The target is a CpXC domain-containing protein from Chloroflexota, possibly just one domain of it, and the binder is a 119-residue nanobody.

Target sequence: MQLRCTYCQTMFAIGREEKLIAIQSMNDENLQYYHAHCPKCRRANRVERLKLEHSYPNWQADLKAITDAPADDSQAGKKL

Starting nanobody: QVKLQESGGGLVQPGESLTLSCAVSVRGFFLYSLGWYRQAPGKQREMVASISLLRETKYLDSVKGRFTVSRDNTKNTVKLQMNSLKPEDTAIYYCNASILRDGLEYDYWGQGTQVTVSS

Computed backbone of the complex, before any changes:
């Protein structure tokens, strides 16, 4: 997901890992928005939860997988 | 507060194996990326192995094929299996946990465990 900082116009991205962490944090705090900090000016840019979710269609499956992961994650995709 | 405690270091002969373990006391361990770093005397600290929350692994080229990183999200542990150890693997090994929160990266470090591979 690409953002333009509303303060300094710097273009920056929110990656898949950050989106999962943000969604989990918003679940824990009962929030519907996330504050993404601009890498240049450090100001917070508000991102609505629905926009994060639409940019990551598989987020529910991936979040469940990391919470239900088997004891040896390095082996998770190889057998069984 | 995030607390990390390494264990499993020691003195071994070349060609032998060790398993390092790191216990990570934190809520939401499954959201953290985990790694092992090492520092030999007079050298900079270097990444040895990492495992992301999405289970993607990365290795230092010189340890690839010999070392294996793994995580246990039920026990809140990260392990490093070190096989075919060499004298150049002698270092203090540090556990690291990192997370992106509000666009900021937070890193937490253990105290380190000594690994010595004798000649």
């Amino acid at each position: 997901m690409q953002l333009r900082c509303t303060y300094c116009q710097t273009m920056f991205a929110i990656g898949r890992e950050e989106k999962l962490i943000a969604i989990q944090s918003m679940n824990d705090e009962n929030l519907q928005y996330y504050h993404a900090h601009c890498p240049k000016c450090r100001r917070a840019n508000r991102v609505e939860r629905l926009k994060l979710e639409h940019s990551y269609p598989n987020w529910q499956a991936d979040l469940k997988a990391i919470t239900d992961a088997p004891a040896d994650d390095s082996q998770a995709g190889k057998k069984l | 507060q995030v607390k990390l405690q390494e264990s499993g270091g020691g003195l071994v002969q070349p060609g032998e194996s060790l398993t390092l373990s790191c216990a990570v006391s934190v809520r939401g361990f499954f959201l953290y990326s985990l790694g092992w770093y090492r520092q030999a005397p007079g050298k900079q600290r270097e990444m040895v192995a990492s495992i992301s929350l999405l289970r993607e692994t990365k290795y230092l080229d010189s340890v690839k094929g010999r070392f294996t990183v793994s995580r246990d999200n039920t026990k809140n542990t990260v392990k490093l299996q070190m096989n075919s150890l060499k004298p150049e693997d002698t270092a203090i090994y540090y556990c690291n946990a990192s997370i992106l929160r509000d666009g900021l990266e937070y890193d937490y470090w253990g105290q380190g465990t000594q690994v010595t591979v004798s000649s």

Residues are numbered sequentially along each chain, not by an antibody scheme. The target's site combines a helix bearing acidic Glu17 and Glu18 beside Leu20, Ile21 and Gln24, another helix bearing Asp62 and Ile66, and a strand running from Tyr34 to His37. The nanobody's CDR1 and CDR2 loops lie against the helices, while CDR3 reaches the strand.

Nothing here has been measured: every structure and every effect on binding comes from a model. Each variant mutates the best design so far and is compared with it.

What happens with Arg101Lys and Asp102His in CDR3? Arg101 grazes target Tyr34, while Asp102 rests on target His37 and hydrogen-bonds through its backbone to both. The pair is predicted to be advantageous and is carried forward. Lys101 makes only light contact, but His102 packs on target Tyr34 and His35 and hydrogen-bonds to those two and His37. This fuller fit along the strand probably outweighs the bond that binder Gly103 loses to Tyr34.

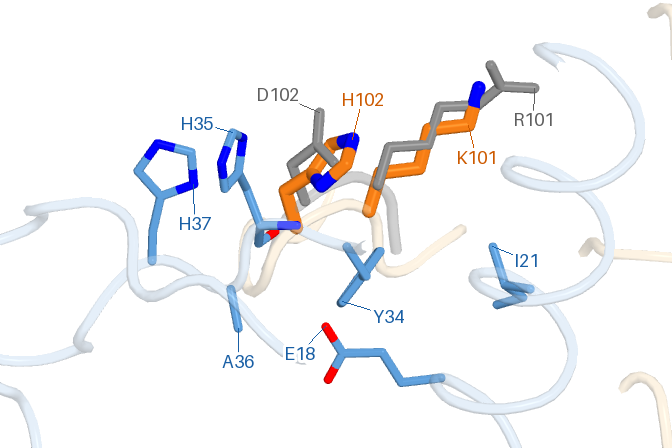
Asp102His and Arg101Lys near target Tyr34, His35 and His37, with old side chains gray, new ones orange and target residues blue. These views use one predicted model apiece and draw its polar contacts as dashes; the description keeps to bonds found in a majority of the models.

How do Arg55Val and Glu56Trp fare in CDR2? Arg55 brushes target Ala69, and Glu56 forms a salt bridge with target Arg16, though it sits near the like-charged Glu17. The result is a large predicted loss. Neither replacement finds a steady contact and the nanobody docks differently, so the charged originals may help position it.

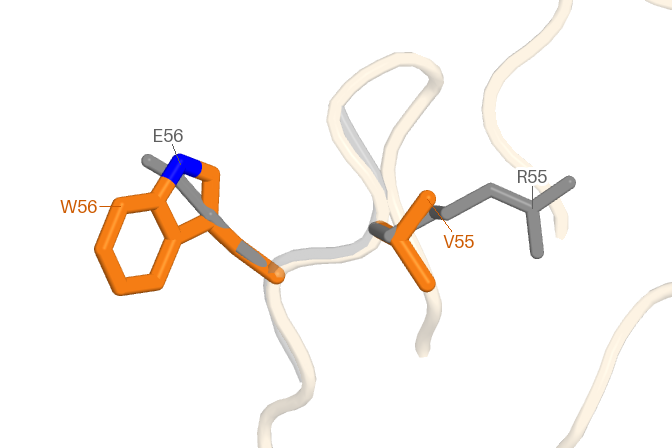
Glu56Trp and Arg55Val, with the old binder laid onto the new pose and no target residue near enough to draw.

What about Phe30Ile and Leu31Asn in CDR1? Phe30 lies against target Gln24, Ile66 and Thr67, and Leu31 against target Ile21 and Gln24. Predicted binding is greatly reduced. Ile30 reaches only Thr67, while Asn31 stays on Ile21 and hydrogen-bonds to Gln24. One polar bond seems poor compensation for thinner hydrophobic packing.

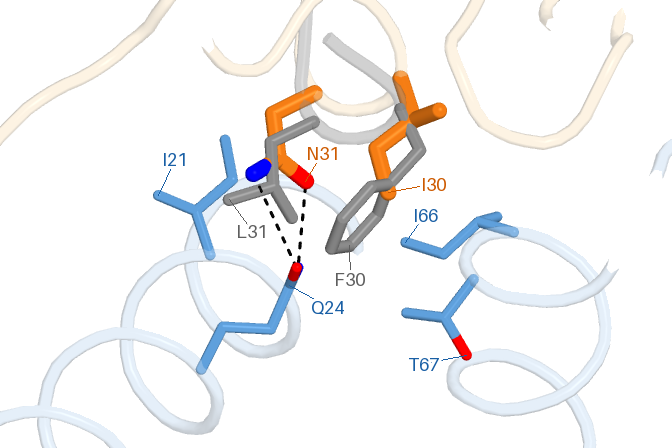
Leu31Asn and Phe30Ile beside target Ile21, Gln24, Ile66 and Thr67.

Where do Leu54Gly and Gly103Arg lead? Leu54 packs against target Glu17, Leu20 and Asp62, and Gly103's backbone bonds to target Glu18. They are expected to hurt badly. Arg103 gains a salt bridge with Glu18 and several other contacts, but Gly54 hardly touches anything, the pose shifts, and binder Glu56 loses its bridge to target Arg16. New contacts apparently cannot make up for the disturbed fit.

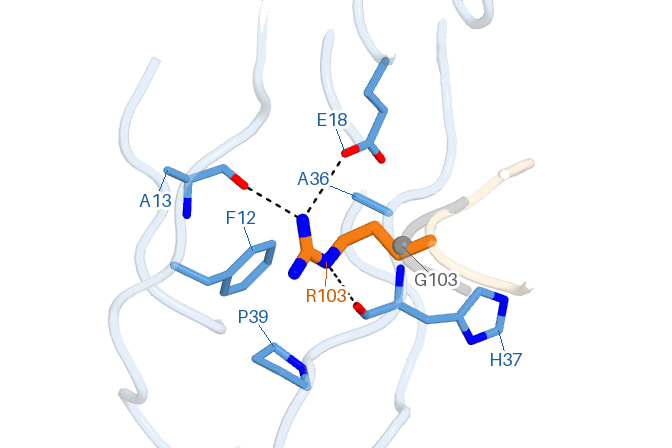
Gly103Arg among target Phe12, Ala13, Glu18, Ala36 and His37.

What follows from Thr57Ile and His102Asp? Thr57 has no steady partner, whereas His102 runs along target Tyr34, His35 and His37. This variant is predicted to be damaging. Ile57 picks up target Ala76, but Asp102 keeps only a backbone bond to His37. Together with the opposite swap earlier, this suggests that histidine suits the strand better than aspartate.

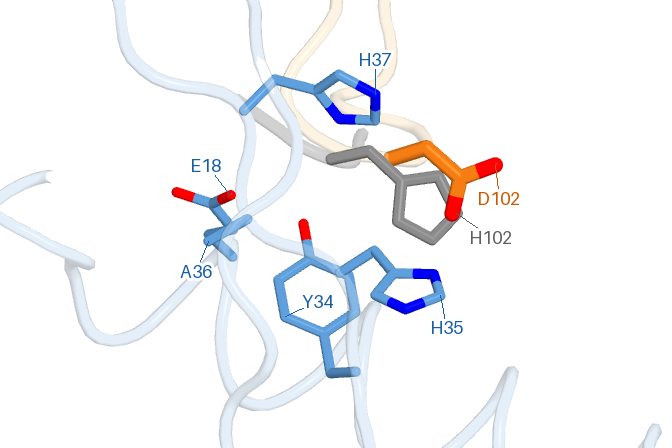
His102Asp alongside target Tyr34, His35 and His37.

What do Ser33Tyr and Leu54Phe bring? Ser33 just reaches target Glu17, and Leu54 sits on Glu17, Leu20 and Asp62. They bring a predicted loss. Tyr33 finds no steady partner, while Phe54 trades target Asp62 for Arg16 and Ile66. Binder Ser52 loses its hydrogen bond to Glu17, perhaps because the added bulk nudges CDR2.

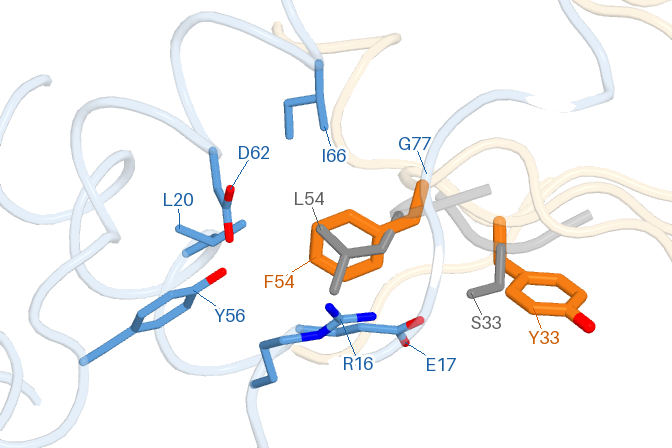
Leu54Phe and Ser33Tyr near target Arg16, Glu17, Leu20, Asp62 and Ile66.

How does the design respond to Phe30Tyr and Ile99Pro? Phe30 spans target Gln24, Ile66 and Thr67, and Ile99 covers target Ile21. Predicted binding is sharply reduced. Tyr30 lets go of Gln24, Pro99 only skims Ile21, and binder Asn73 and His102 lose hydrogen bonds to the target. Proline's constrained backbone may distort CDR3, though either mutation could contribute.

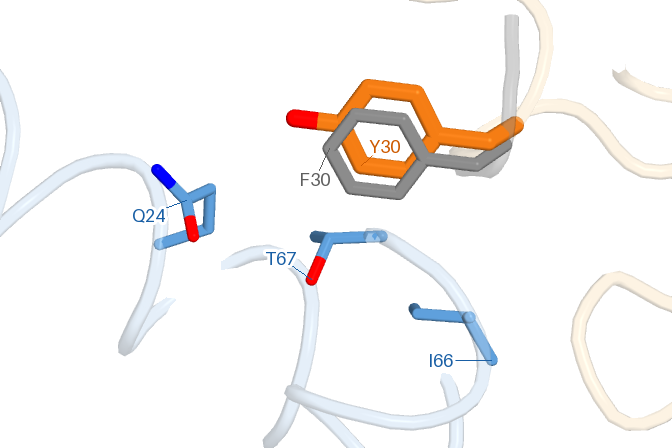
Phe30Tyr beside target Gln24, Ile66 and Thr67.

What of Leu100Asn with His102Leu? Leu100 leans on target Glu18, and His102 is bonded along the target's strand. The combination is predicted to be very damaging. Asn100 largely withdraws from Glu18. Leu102 still packs on the strand and bonds to target Tyr34 and His37, but not to His35's backbone. Losing that bond, the Glu18 packing, or both may be responsible.

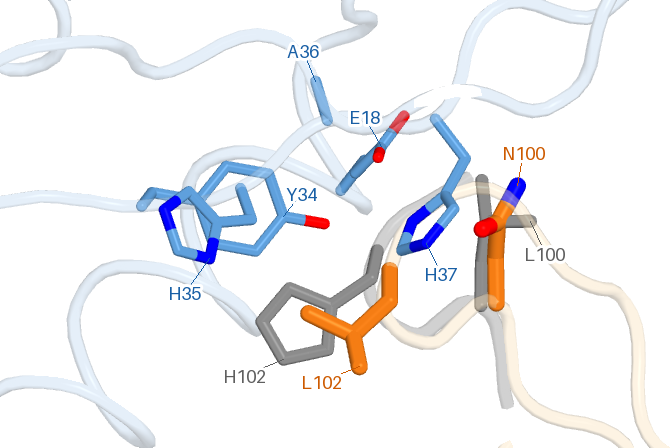
His102Leu and Leu100Asn near target Glu18, Tyr34, His35 and His37.

How do Leu31Arg and Leu100Tyr play out? The leucines contact target Ile21 and Gln24, and target Glu18, respectively. A large predicted loss follows. The model cannot place the nanobody with confidence, so there are no contacts to interpret, although a charge against hydrophobic Ile21 is a plausible liability.

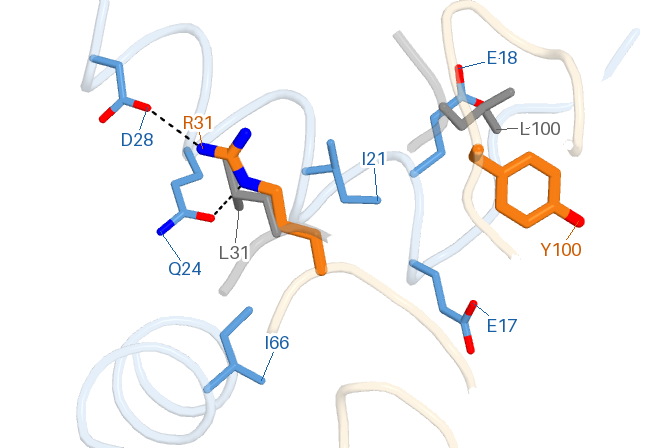
Leu31Arg and Leu100Tyr with target Glu18, Ile21 and Gln24.

And Leu31Ser with Leu104Phe? Leu31 rests on target Ile21 and Gln24, while Leu104 brushes target His37. These are expected to hurt severely. Again no reliable pose emerges. Every Leu31 replacement tried is polar or charged, which hints that this position needs a hydrophobic side chain.

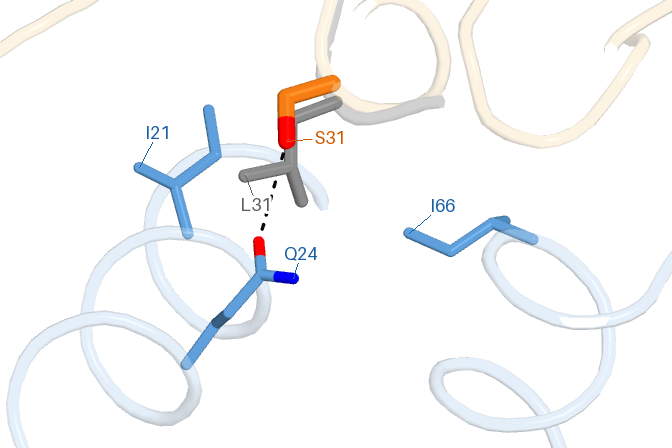
Leu31Ser near target Ile21, Gln24 and Ile66.

What comes of Phe30Gly and Gly103Pro? Phe30 packs on target Gln24, Ile66 and Thr67, and Gly103 bonds to target Glu18. Predicted binding is much reduced. Gly30 retains only a trace of contact with Ile66. Pro103, which has no backbone NH to donate, loses the Glu18 bond, and binder His102 loosens from the strand. Both loops probably suffer.

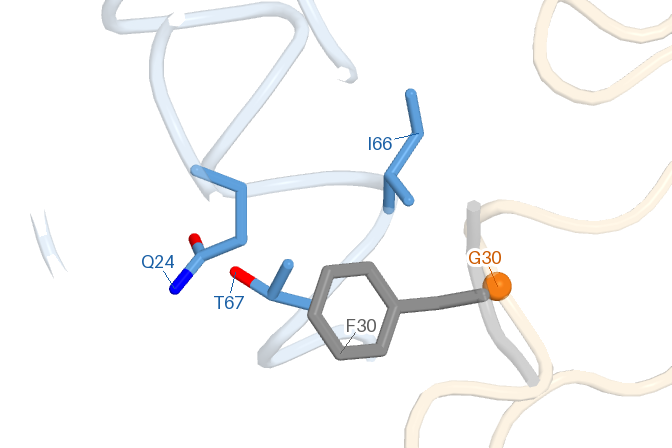
Phe30Gly beside target Gln24, Ile66 and Thr67.

How does Leu54Phe fare alongside Leu104Trp? Leu54 touches target Glu17, Leu20 and Asp62, and Leu104 grazes target His37. The pair is predicted to be damaging. Trp104 settles on target Arg42, while Phe54 exchanges Asp62 for target Arg16. As in the other Phe54 variant, binder Ser52 loses its bond to Glu17, suggesting that the ring fits awkwardly.

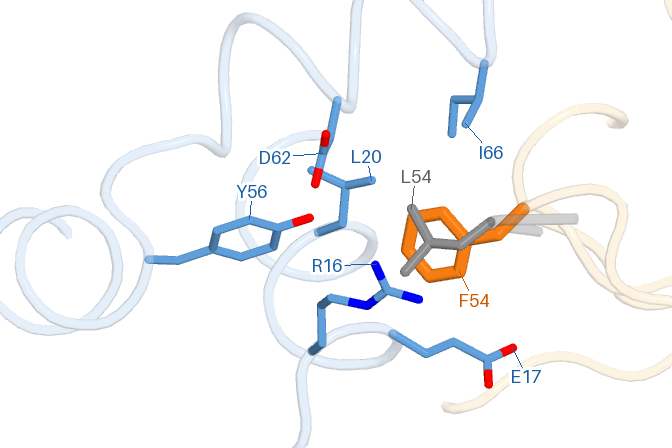
Leu54Phe among target Arg16, Glu17, Leu20 and Asp62.

What results from Arg55Asn and Leu100Tyr? Arg55 lightly touches target Ala69, and Leu100 packs on target Glu18. The outcome is a predicted loss. The nanobody adopts another pose, with Asn55 lacking steady contact and Tyr100 lying by target Gln24 and Asp28. Both variants replacing Arg55 dock differently, although its faint contact does not explain why.

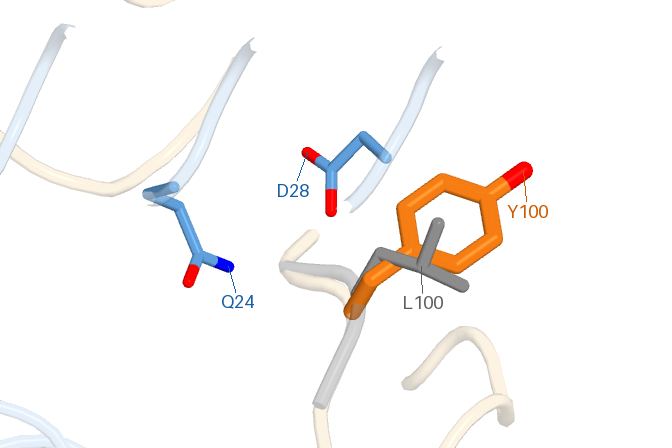
Leu100Tyr with target Gln24 and Asp28, the old binder laid onto the new pose.

What is the effect of Phe30Tyr with Leu54Lys? Phe30 meets target Gln24, Ile66 and Thr67, while Leu54 meets target Glu17, Leu20 and Asp62. This is expected to hurt greatly. Tyr30 keeps all three partners. Lys54 forms a salt bridge with Asp62 but gives up leucine's packing, and binder Glu56 loses its bridge to target Arg16. Covering Leu20 may matter more than pairing with Asp62.

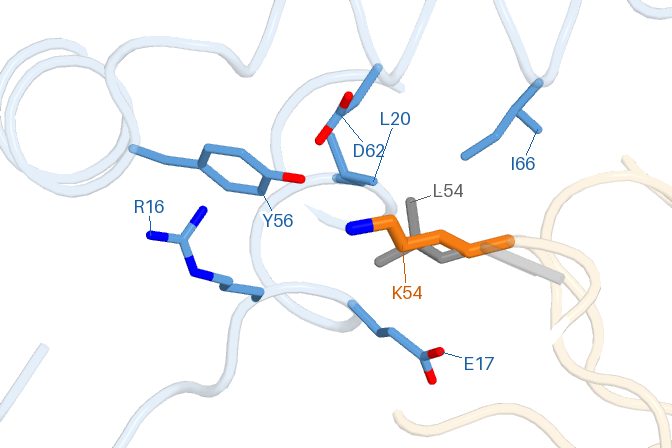
Leu54Lys near target Arg16, Glu17, Leu20 and Asp62.

How about Gly28Asn and Leu100Arg? Gly28 has no steady contact, and Leu100 lies against target Glu18. Predicted binding is improved, and this becomes the best design so far. Asn28 hydrogen-bonds to target Asp28, while Arg100 preserves the packing on Glu18 and adds a salt bridge. Binder Lys101 also settles onto target Ile21. The likely advantage is that polar bonds are added without sacrificing packing.

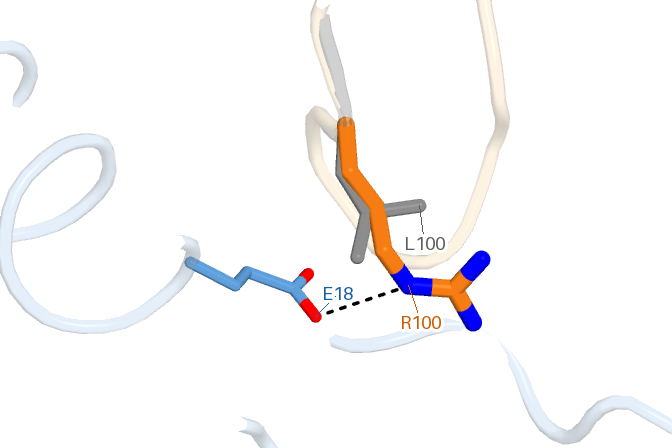
Leu100Arg beside target Glu18.

What do Ser52Arg and Leu104Ile do? Ser52 hydrogen-bonds to target Glu17, and Leu104 now grazes target Arg42. They give a predicted gain, and both are kept. Arg52 packs on Glu17 and forms a salt bridge with it, while Ile104 packs on target His37. Binder Leu53 and Leu54 shed some packing, but binder Glu56 no longer sits close to Glu17. Better charge matching probably contributes.

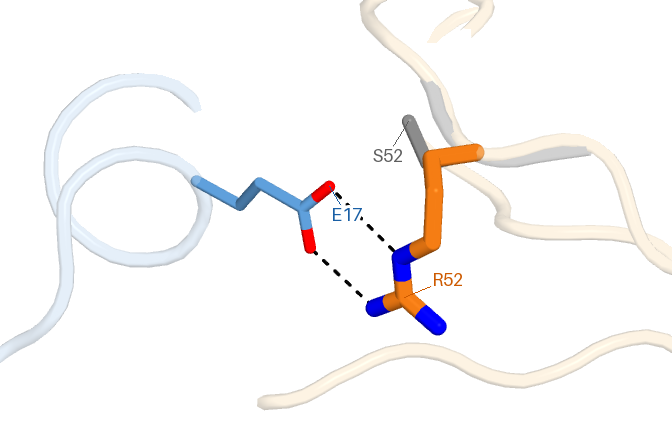
Ser52Arg beside target Glu17.

Where do Ser33Phe and Ile104Thr take the design? Ser33 skims target Glu17, and Ile104 rests on target His37. They are predicted to be highly damaging. Phe33 packs on Glu17, but Thr104 has no steady contact. The ring may crowd a charged spot, or the smaller, polar threonine may support CDR3 less well.

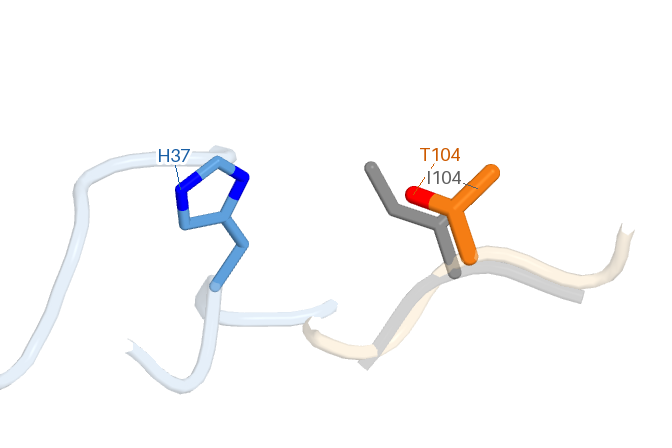
Ile104Thr near target His37.

What happens with Ile99Val and Arg100Phe? Ile99 packs on target Ile21, and Arg100 pairs with target Glu18. The predicted loss is large. Val99 scarcely reaches Ile21, Phe100 touches Glu18 and Ile21 but cannot form a salt bridge, and binder His102 exchanges several strand contacts for other bonds. Weaker charge pairing and the shorter side chain at 99 may both matter.

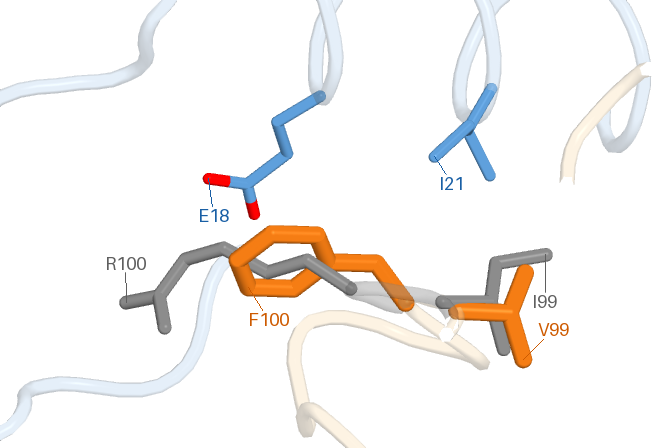
Arg100Phe and Ile99Val beside target Glu18 and Ile21.

The best design overall carries Gly28Asn, Ser52Arg, Leu100Arg, Arg101Lys, Asp102His and Leu104Ile. Its predicted binding is greatly improved over the start, and its interface is modelled with confidence.

Final nanobody: QVKLQESGGGLVQPGESLTLSCAVSVRNFFLYSLGWYRQAPGKQREMVASIRLLRETKYLDSVKGRFTVSRDNTKNTVKLQMNSLKPEDTAIYYCNASIRKHGIEYDYWGQGTQVTVSS

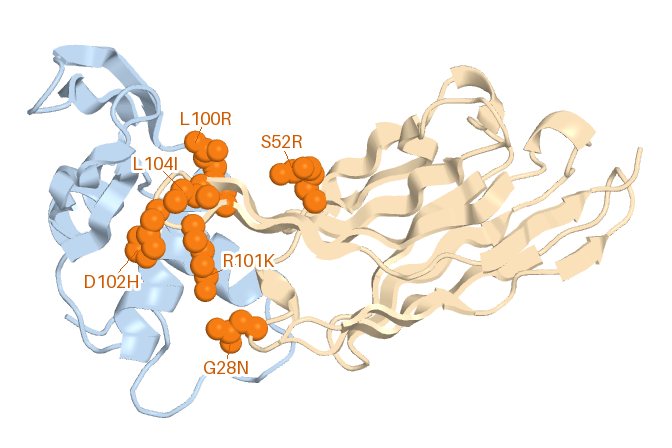
The final complex, with the target pale blue, the binder pale orange and side chains that differ from the start as orange spheres.

So what does this target want? Because mutations come in pairs, individual roles remain inferences, but the predictions favor hydrophobic packing flanked by matched polar contacts. Binder Phe30, Leu31, Leu54 and Ile99 cover target Leu20, Ile21, Gln24 and Ile66. Arginines at binder positions 52 and 100 pair with target Glu17 and Glu18, and binder Asn28 bonds to target Asp28. Along the target's strand, the favored CDR3 has histidine at 102 for packing and hydrogen bonds, glycine at 103, and isoleucine at 104 against target His37.

The predictions argue against shrinking the hydrophobic side chains or making them polar, against proline at binder positions 99 and 103, against new aromatic rings at 33, 54 and 100, and against replacing binder Arg55 and Glu56 together. They favor a new salt bridge where the surrounding packing and pose largely survive.